User: Which surface of the Nostocales ribonuclease VapC does this nanobody cover?

Target: MRYLLDTNACIVYLNRPMSGVRRRLESLSPSDIAVCSVVKAELFYGAMRSHNPTRTLALQEAFLNNFVSLPFDDQAARIFGTIRAELGTLGTPIGPYDLQIAAIKSGE

Starting nanobody: QVQLVESGGGLVQAGGSLRLSCAASGSDIEYLISGWYRQAPGKQRELVAAINAFGKTEYADSVKGRFTLSRDNAKNTVYLQMNSLKPEDTAVYYCNVNRPGSYWGQGTQVTVSS

Modelled complex:
């Protein structure tokens, strides 16, 4: 079972050198950790808004390149459609980014 | 593969100072979280001080104001300046690098006498 990092966990790790996220990542092999393209998109947006986008992006990539990278591919797109329809029927929609992340995870 | 070599431990009287060094090879610590843990006999290893890739430092409450962590990227080395040492600072100190996954030094003994 692969541990999937969410955006908040990445932000905490990168910004807080002493965090619970750091302790958890210390106990795992990088090969057991994944990050998906949607999470990367959120992080890269934050880098482009930072004081020094080039350096921030380089540091984010140095961290992210240690993990399995999961794309939002055609399989995830199919799963996305299914989940969105189910949630719409139940009247419990969620945000599109959270749904894309869930779809990627389900294909794992 | 990251390799870490620690130095600077020893015996010192309370109120004294020591400077620990950790030289890294195999990866650029500029892009990593690095710092120091310590373990006293019978106690769990605790994170004492850490510096991240953005240069932000944080410290355990028990050492804040007394210990200073710094990094020299050109030498690929981290330092822990320990001032106003107390007997409760007695421990084996371990350099640690997190890229995620942890790499550890061999440990260096710090003993603070009353």
């Amino acid at each position: 079972m692969r541990y999937l990092l969410d955006t908040n966990a990445c932000i905490v790790y990168l910004n807080r050198p002493m965090s619970g996220v750091r302790r958890r990542l210390e106990s795992l092999s990088p090969s057991d950790i994944a990050v998906c393209s949607v999470v990367k998109a959120e992080l890269f947006y934050g880098a482009m808004r930072s004081h020094n986008p080039t350096r921030t992006l380089a540091l984010q990539e140095a961290f992210l390149n240690n993990f399995v990278s999961l794309p939002f591919d055609d399989q995830a797109a199919r799963i996305f459609g299914t989940i969105r329809a189910e949630l719409g029927t139940l009247g419990t929609p969620i945000g599109p980014y959270d749904l894309q992340i869930a779809a990627i995870k389900s294909g794992e | 593969q990251v390799q870490l070599v620690e130095s600077g431990g020893g015996l010192v009287q309370a109120g004294g100072s020591l400077r620990l060094s950790c030289a890294a090879s195999g990866s650029d610590i500029e892009y990593l979280i690095s710092g120091w843990y310590r373990q006293a006999p019978g106690k769990q290893r605790e994170l004492v001080a850490a510096i991240n890739a953005f240069g932000k430092t944080e410290y355990a409450d028990s050492v804040k104001g007394r210990f200073t962590l710094s990094r020299d990227n050109a030498k690929n080395t981290v330092y822990l300046q320990m001032n106003s040492l107390k007997p409760e600072d007695t421990a084996v100190y371990y350099c640690n690098v997190n890229r995620p996954g942890s790499y550890w030094g061999q440990g260096t003994q710090v003993t603070v006498s009353s």

Advisor: It covers the target's Arg16 to Met18 loop, the helical residues flanking it, and a helical face running from Arg55 to Asn66. Numbering is sequential along each chain, without an antibody scheme. All structures and binding outcomes here are predictions, with no measurements behind them.

User: What happens with the nanobody substitutions E30K and N52T?

Advisor: This mutant is expected to be a much weaker binder, and has no reliable pose. Originally, Glu30 in CDR1 forms a salt bridge with target Arg55, which lysine would probably repel. Asn52 in CDR2 hydrogen-bonds to the target's Leu14 backbone, so either change could matter.

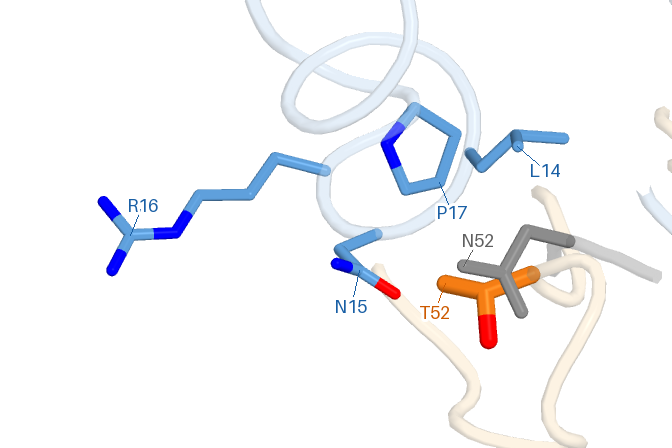
N52T is shown with the old side chain gray, the new one orange and target Leu14 to Pro17 blue. Only one of the repeated predictions is pictured each time, with dashes for its possible hydrogen bonds; a bond that most other predictions lack is treated as absent in the text.

User: And N52S, K56R and P100A?

Advisor: Binding is less likely, by the model, and the placement is uncertain. Alanine may underfill the patch that CDR3's Pro100 covers, formed by target Leu25, Phe63, Asn66 and Phe67, while serine may not reach Asn52's backbone partner.

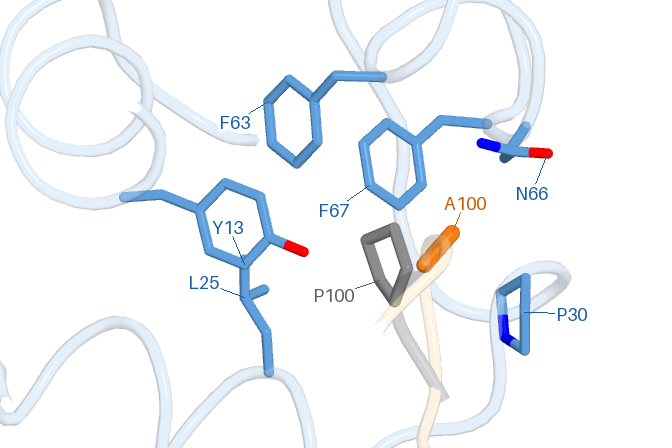
P100A appears beside target Leu25, Phe63, Asn66 and Phe67.

User: What about I51F, K56P and E58K, all in CDR2?

Advisor: A much weaker binder is expected. Glu58 pairs with target Arg16 and hydrogen-bonds to the target's Met18 backbone. Lysine reverses that charge and proline could distort CDR2, though no dependable structure confirms either effect.

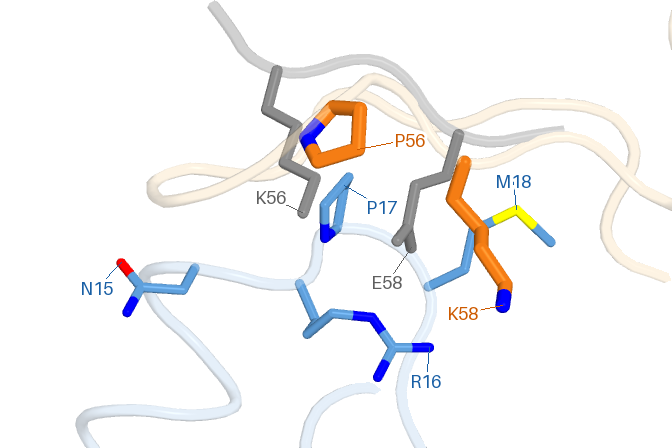
E58K and K56P are overlaid on the earlier pose, near target Arg16, Pro17 and Met18.

User: How do E30Q, N52I and F54W fare?

Advisor: By the model, this mutant is far less likely to bind, and its contacts are unresolved. Glutamine removes the charge facing target Arg55, and isoleucine cannot form side-chain hydrogen bonds. Tryptophan may crowd the site where Phe54 meets target Leu14, Thr56 and Leu59.

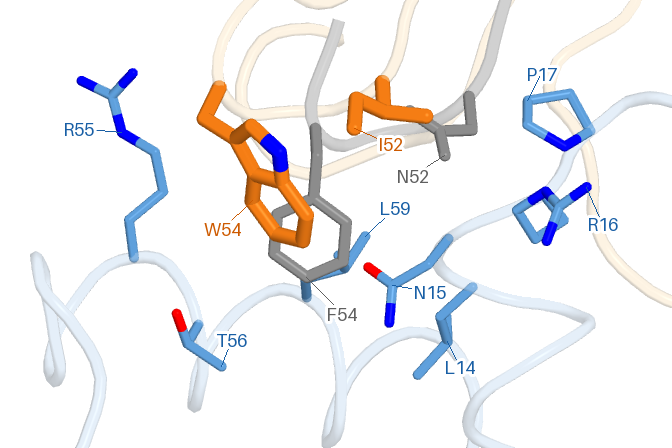
F54W and N52I are shown with target Leu14, Pro17, Thr56 and Leu59.

User: And Y31Q, N52D and E58L?

Advisor: The mutant is expected to be a far weaker binder, with no trustworthy pose. It gives up the Tyr31 ring that rests against target Leu59 and Ala62, along with the acid that pairs with target Arg16. Aspartate also lacks Asn52's hydrogen-bond donor.

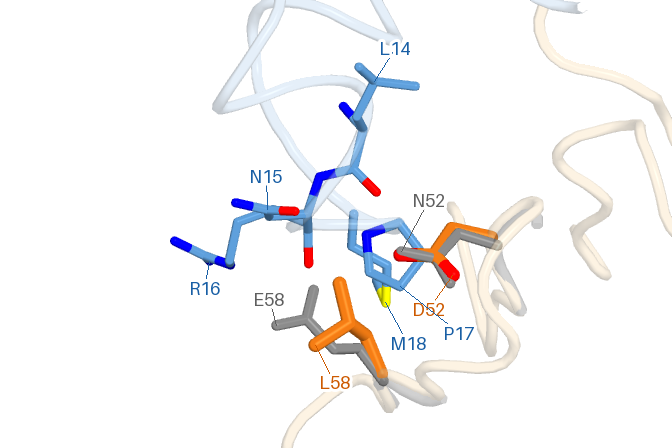
E58L and N52D are superimposed on the earlier pose, beside target Leu14 to Met18.

User: What do F54Y, Y59D and R99Y do?

Advisor: Predicted binding is about the same, so the starting nanobody remains the working design. Tyr54 keeps phenylalanine's contacts, and position 59 still only grazes target Met18. Tyr99 gains packing against target Tyr13, Leu25, Pro30, Ile33 and Phe67, plus hydrogen bonds to the target backbone. Losses may offset this, since Lys56 leaves target Pro17 and Pro100 leaves target Leu25.

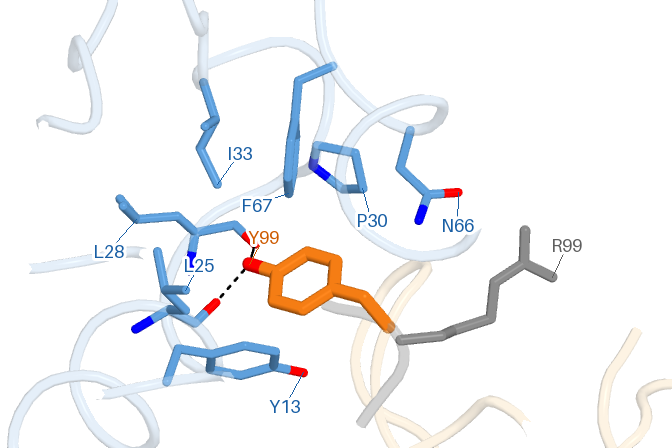
R99Y is shown among target Tyr13, Leu25, Pro30, Ile33 and Phe67.

User: What about A53G alone?

Advisor: It is expected to be a stronger binder and becomes the working design. Ala53's contact with target Leu59 gives way to a hydrogen bond from the Gly53 backbone to target Arg55, and Tyr31 now reaches target Ala58. Removing the methyl group may let CDR2 settle better against this helix.

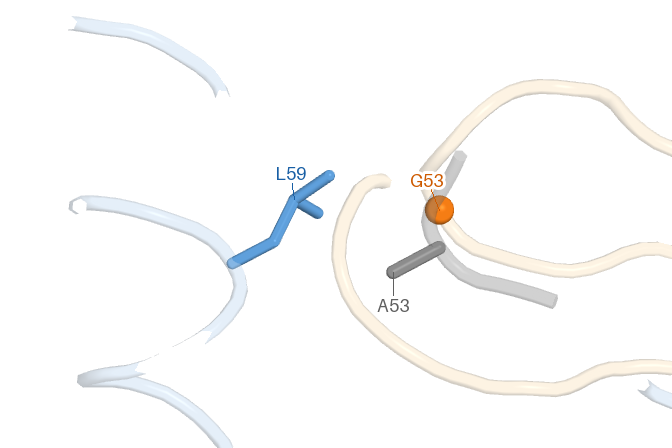
A53G appears next to target Leu59.

User: On that background, what about A50F and N96E?

Advisor: The model makes binding far less likely and offers no convincing placement. Ala50 lies against target Pro17, where a phenyl ring may not fit. Asn96 hydrogen-bonds to target Arg22, and glutamate, despite its complementary charge, could be too long.

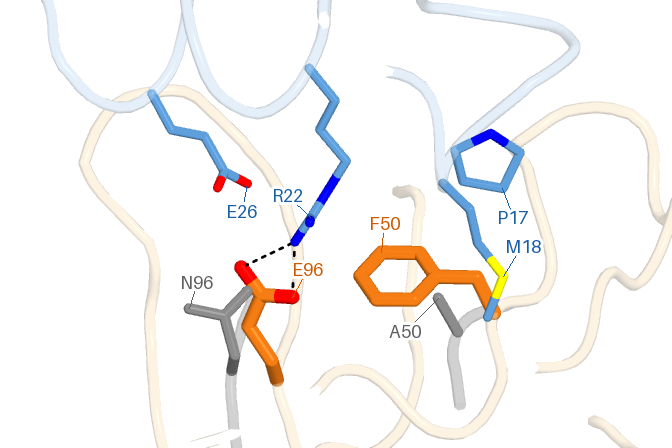
A50F and N96E are shown with target Pro17, Met18, Arg22 and Glu26.

User: And I33D with E58K?

Advisor: Expect a much weaker binder, whose pose is uncertain. The nanobody's Ile33 nestles among target Tyr13, Pro17 and Arg22, where burying a charge is probably costly. Lys58 would also set a positive charge against target Arg16.

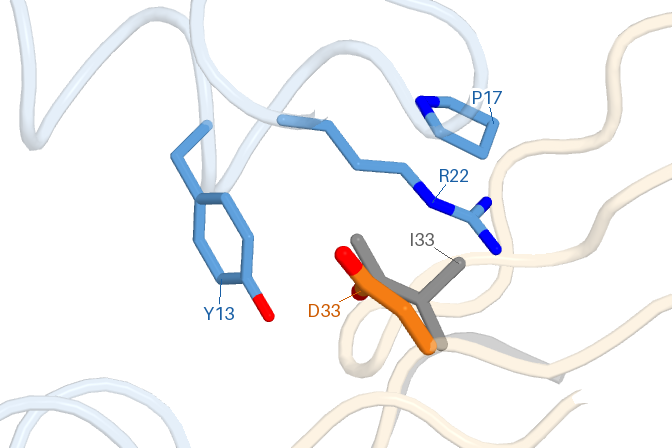
I33D is laid onto the earlier pose, beside target Tyr13, Pro17 and Arg22.

User: What comes of Y31L, F54G and N98A?

Advisor: This mutant is less likely to bind, by the model. Gly54 loses nearly all the ring's packing, a plausible cause. However, Ala98 also drops the side-chain hydrogen bonds to target Tyr13 and Glu26, bonding to that tyrosine through its backbone instead. Leu31 keeps most of tyrosine's contacts.

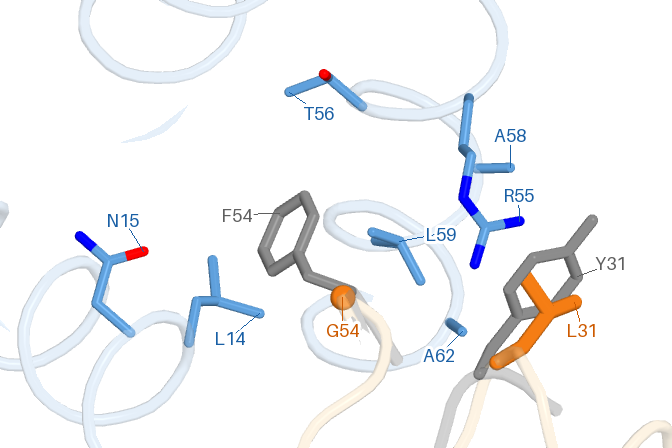
Y31L and F54G appear with target Leu14, Thr56, Ala58, Leu59 and Ala62.

User: Suppose Y31L comes with K56R and R99N?

Advisor: A stronger binder is expected, and all three substitutions enter the working design. Leu31 leaves target Arg55 but still covers the target's nonpolar Ala58, Leu59 and Ala62. Arg56 adds packing against target Arg16 despite their like charges. Asn99 hydrogen-bonds to target Asn66, which arginine only brushed. Their separate contributions are unknown.

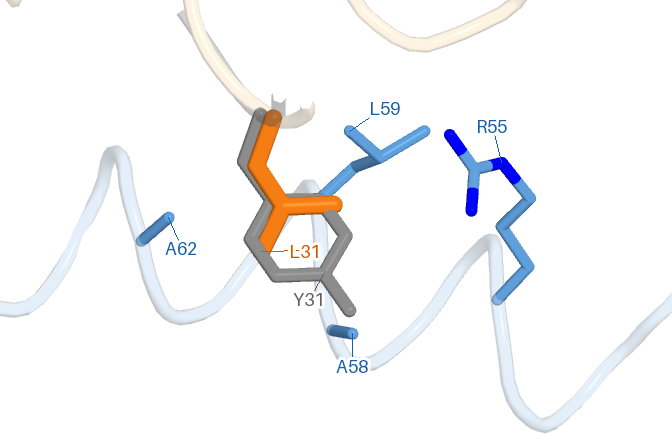
Y31L is shown against target Arg55, Ala58, Leu59 and Ala62.

User: What does N98S do?

Advisor: Binding is about equally likely, by the model, so the working design stays. Serine keeps the hydrogen bond to target Glu26 but loses contact with target Tyr13 and Arg22, while Pro100 leaves target Phe63. Those contacts seem dispensable here.

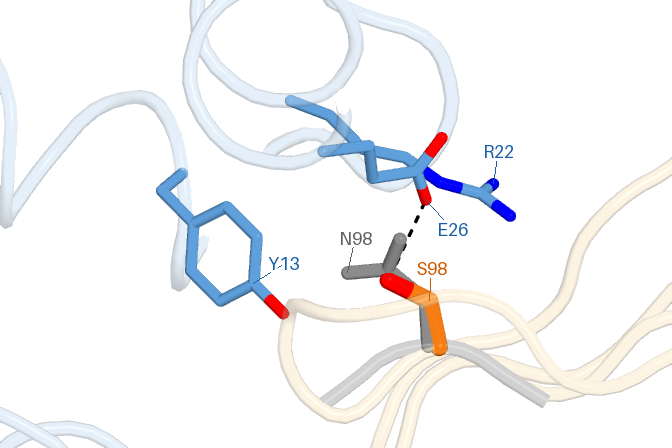
N98S appears with target Tyr13, Arg22 and Glu26.

User: And N52Q with Y59R?

Advisor: This is expected to be a much weaker binder, with no clear docking position. Asn52 bonds to the backbone of target Leu14 and Asn15, and glutamine's extra carbon may misplace the amide. Tyr59 hardly meets the target, but its replacement could contribute too.

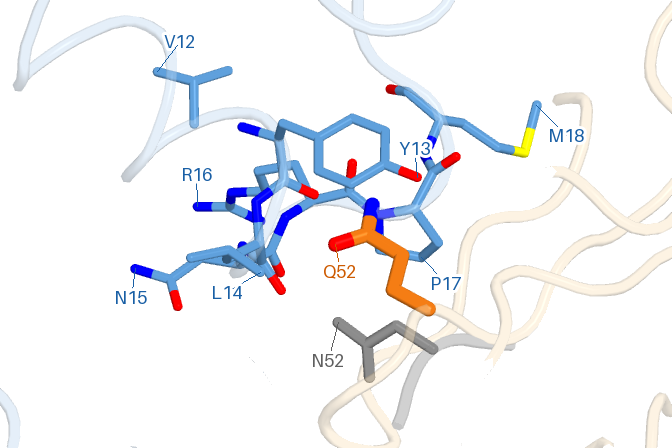
N52Q is overlaid on the earlier pose, near target Leu14, Asn15 and Pro17.

User: What about N98S together with G101I?

Advisor: By the model, this mutant is more likely to bind, and it becomes the working design. Ile101 reaches target Pro30, where glycine made no lasting contact, and Ser98 bonds to target Glu26. Tyr37 loses its bond to that glutamate, while target Asn66 loses Asn99's side-chain bond and Pro100's packing. Since N98S alone is neutral, the added hydrophobic contact probably supplies the gain, at least alongside serine.

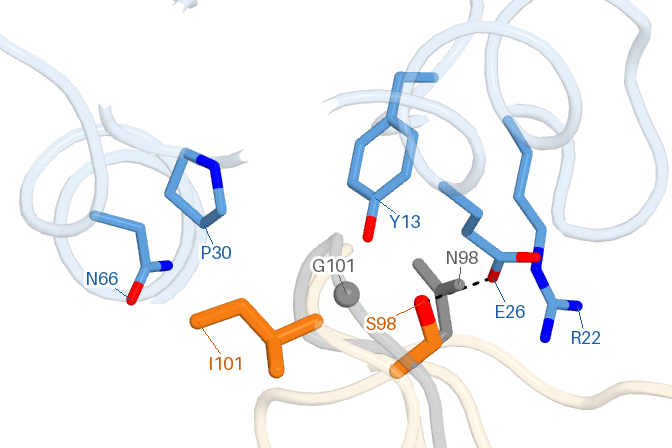
N98S and G101I are shown with target Tyr13, Glu26, Pro30 and Asn66.

User: How does L31F compare?

Advisor: Expected binding is essentially unchanged, and leucine stays. Phenylalanine touches target Leu59 but not the neighboring alanines. Glu30 also loses packing against target Arg55, and Pro100 against target Phe63. The contacts do not explain why this costs so little.

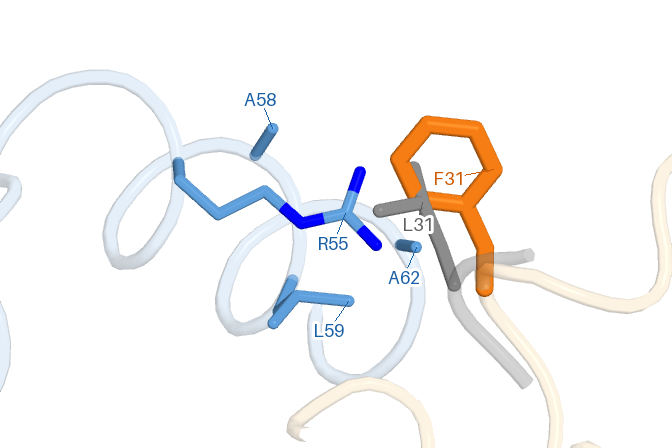
L31F appears beside target Arg55, Ala58, Leu59 and Ala62.

User: And G53N with P100A?

Advisor: The pair is expected to give a weaker binder. Ala100 loses proline's contacts with target Leu25 and Glu26, although its backbone bonds to target Tyr13. Asn53 retains the backbone bond to target Arg55 and touches target Leu59, but Asn52 loses its bond to target Leu14. Either loop could be responsible.

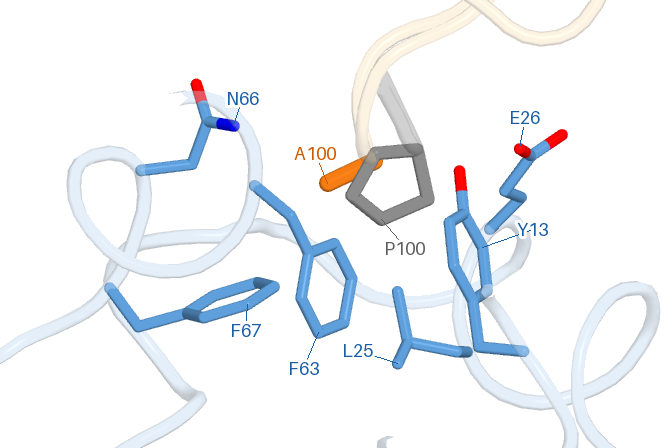
P100A is shown among target Tyr13, Leu25, Glu26, Phe63 and Phe67.

User: What about S98E and P100M?

Advisor: Binding becomes far less likely, by the model. Glu98 gains a salt bridge with target Arg22 but gives up the bond to target Glu26. Met100 reaches target Pro30 and Asn66 while leaving target Tyr13, Glu26 and Phe63, and Asn99 loses its backbone bond to target Asn66. Proline's rigid ring may help hold CDR3 in shape.

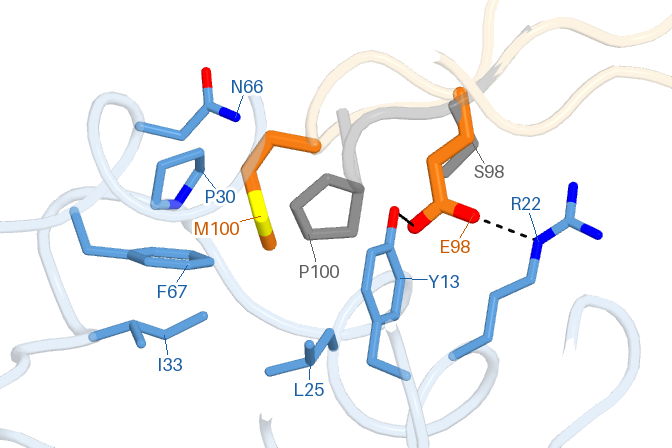
P100M and S98E appear with target Tyr13, Arg22, Leu25, Pro30 and Phe67.

User: And N52I by itself?

Advisor: It is expected to be a weaker binder. Isoleucine lies against target Tyr13, Leu14, Asn15 and Pro17 but loses asparagine's bonds to the target backbone. Gly53 also releases target Arg55, and Phe54 leaves target Leu14 and Leu59, suggesting that Asn52 positions its neighbors.

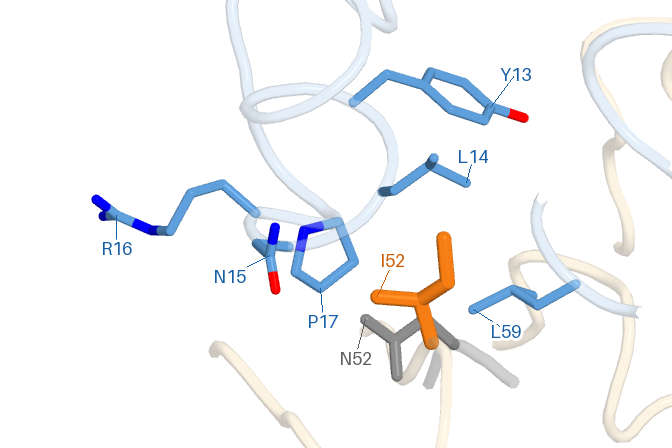
N52I is shown with target Tyr13, Leu14, Asn15 and Pro17.

User: Which design is best overall?

Advisor: The one carrying Y31L, A53G, K56R, N98S, R99N and G101I. It has a confidently modelled interface and is expected to be a much stronger binder than the starting nanobody.

Final sequence: QVQLVESGGGLVQAGGSLRLSCAASGSDIELLISGWYRQAPGKQRELVAAINGFGRTEYADSVKGRFTLSRDNAKNTVYLQMNSLKPEDTAVYYCNVSNPISYWGQGTQVTVSS

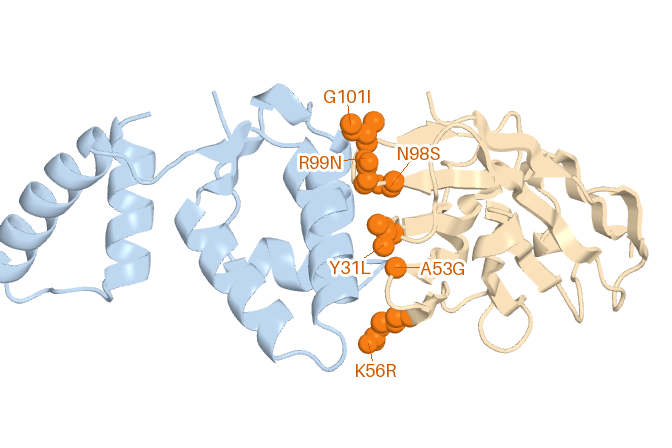
The final complex shows the target in pale blue and the nanobody in pale orange, with changed side chains as orange spheres.

User: What does this target want from a binder?

Advisor: Along the target's Leu14 to Met18 stretch, the predictions favor precise polar partners: Asn52 for the backbone and Glu58 for target Arg16. Nonpolar Ile33 and small Ala50 on the nanobody cover target Pro17.

Around target Leu59, they favor an aromatic ring at nanobody position 54, leucine or phenylalanine at 31 and glycine at 53, with Glu30 facing target Arg55. In CDR3, they favor small polar residues at 96 and 98, Pro100 in the hydrophobic patch, and Ile101 against target Pro30.

They disfavor replacing Asn52, even for extra packing. Reversing the nanobody's acidic charges, putting a charge at 33, enlarging 50, removing the ring at 54 and replacing Pro100 also look unfavorable, though that evidence comes only from combined substitutions.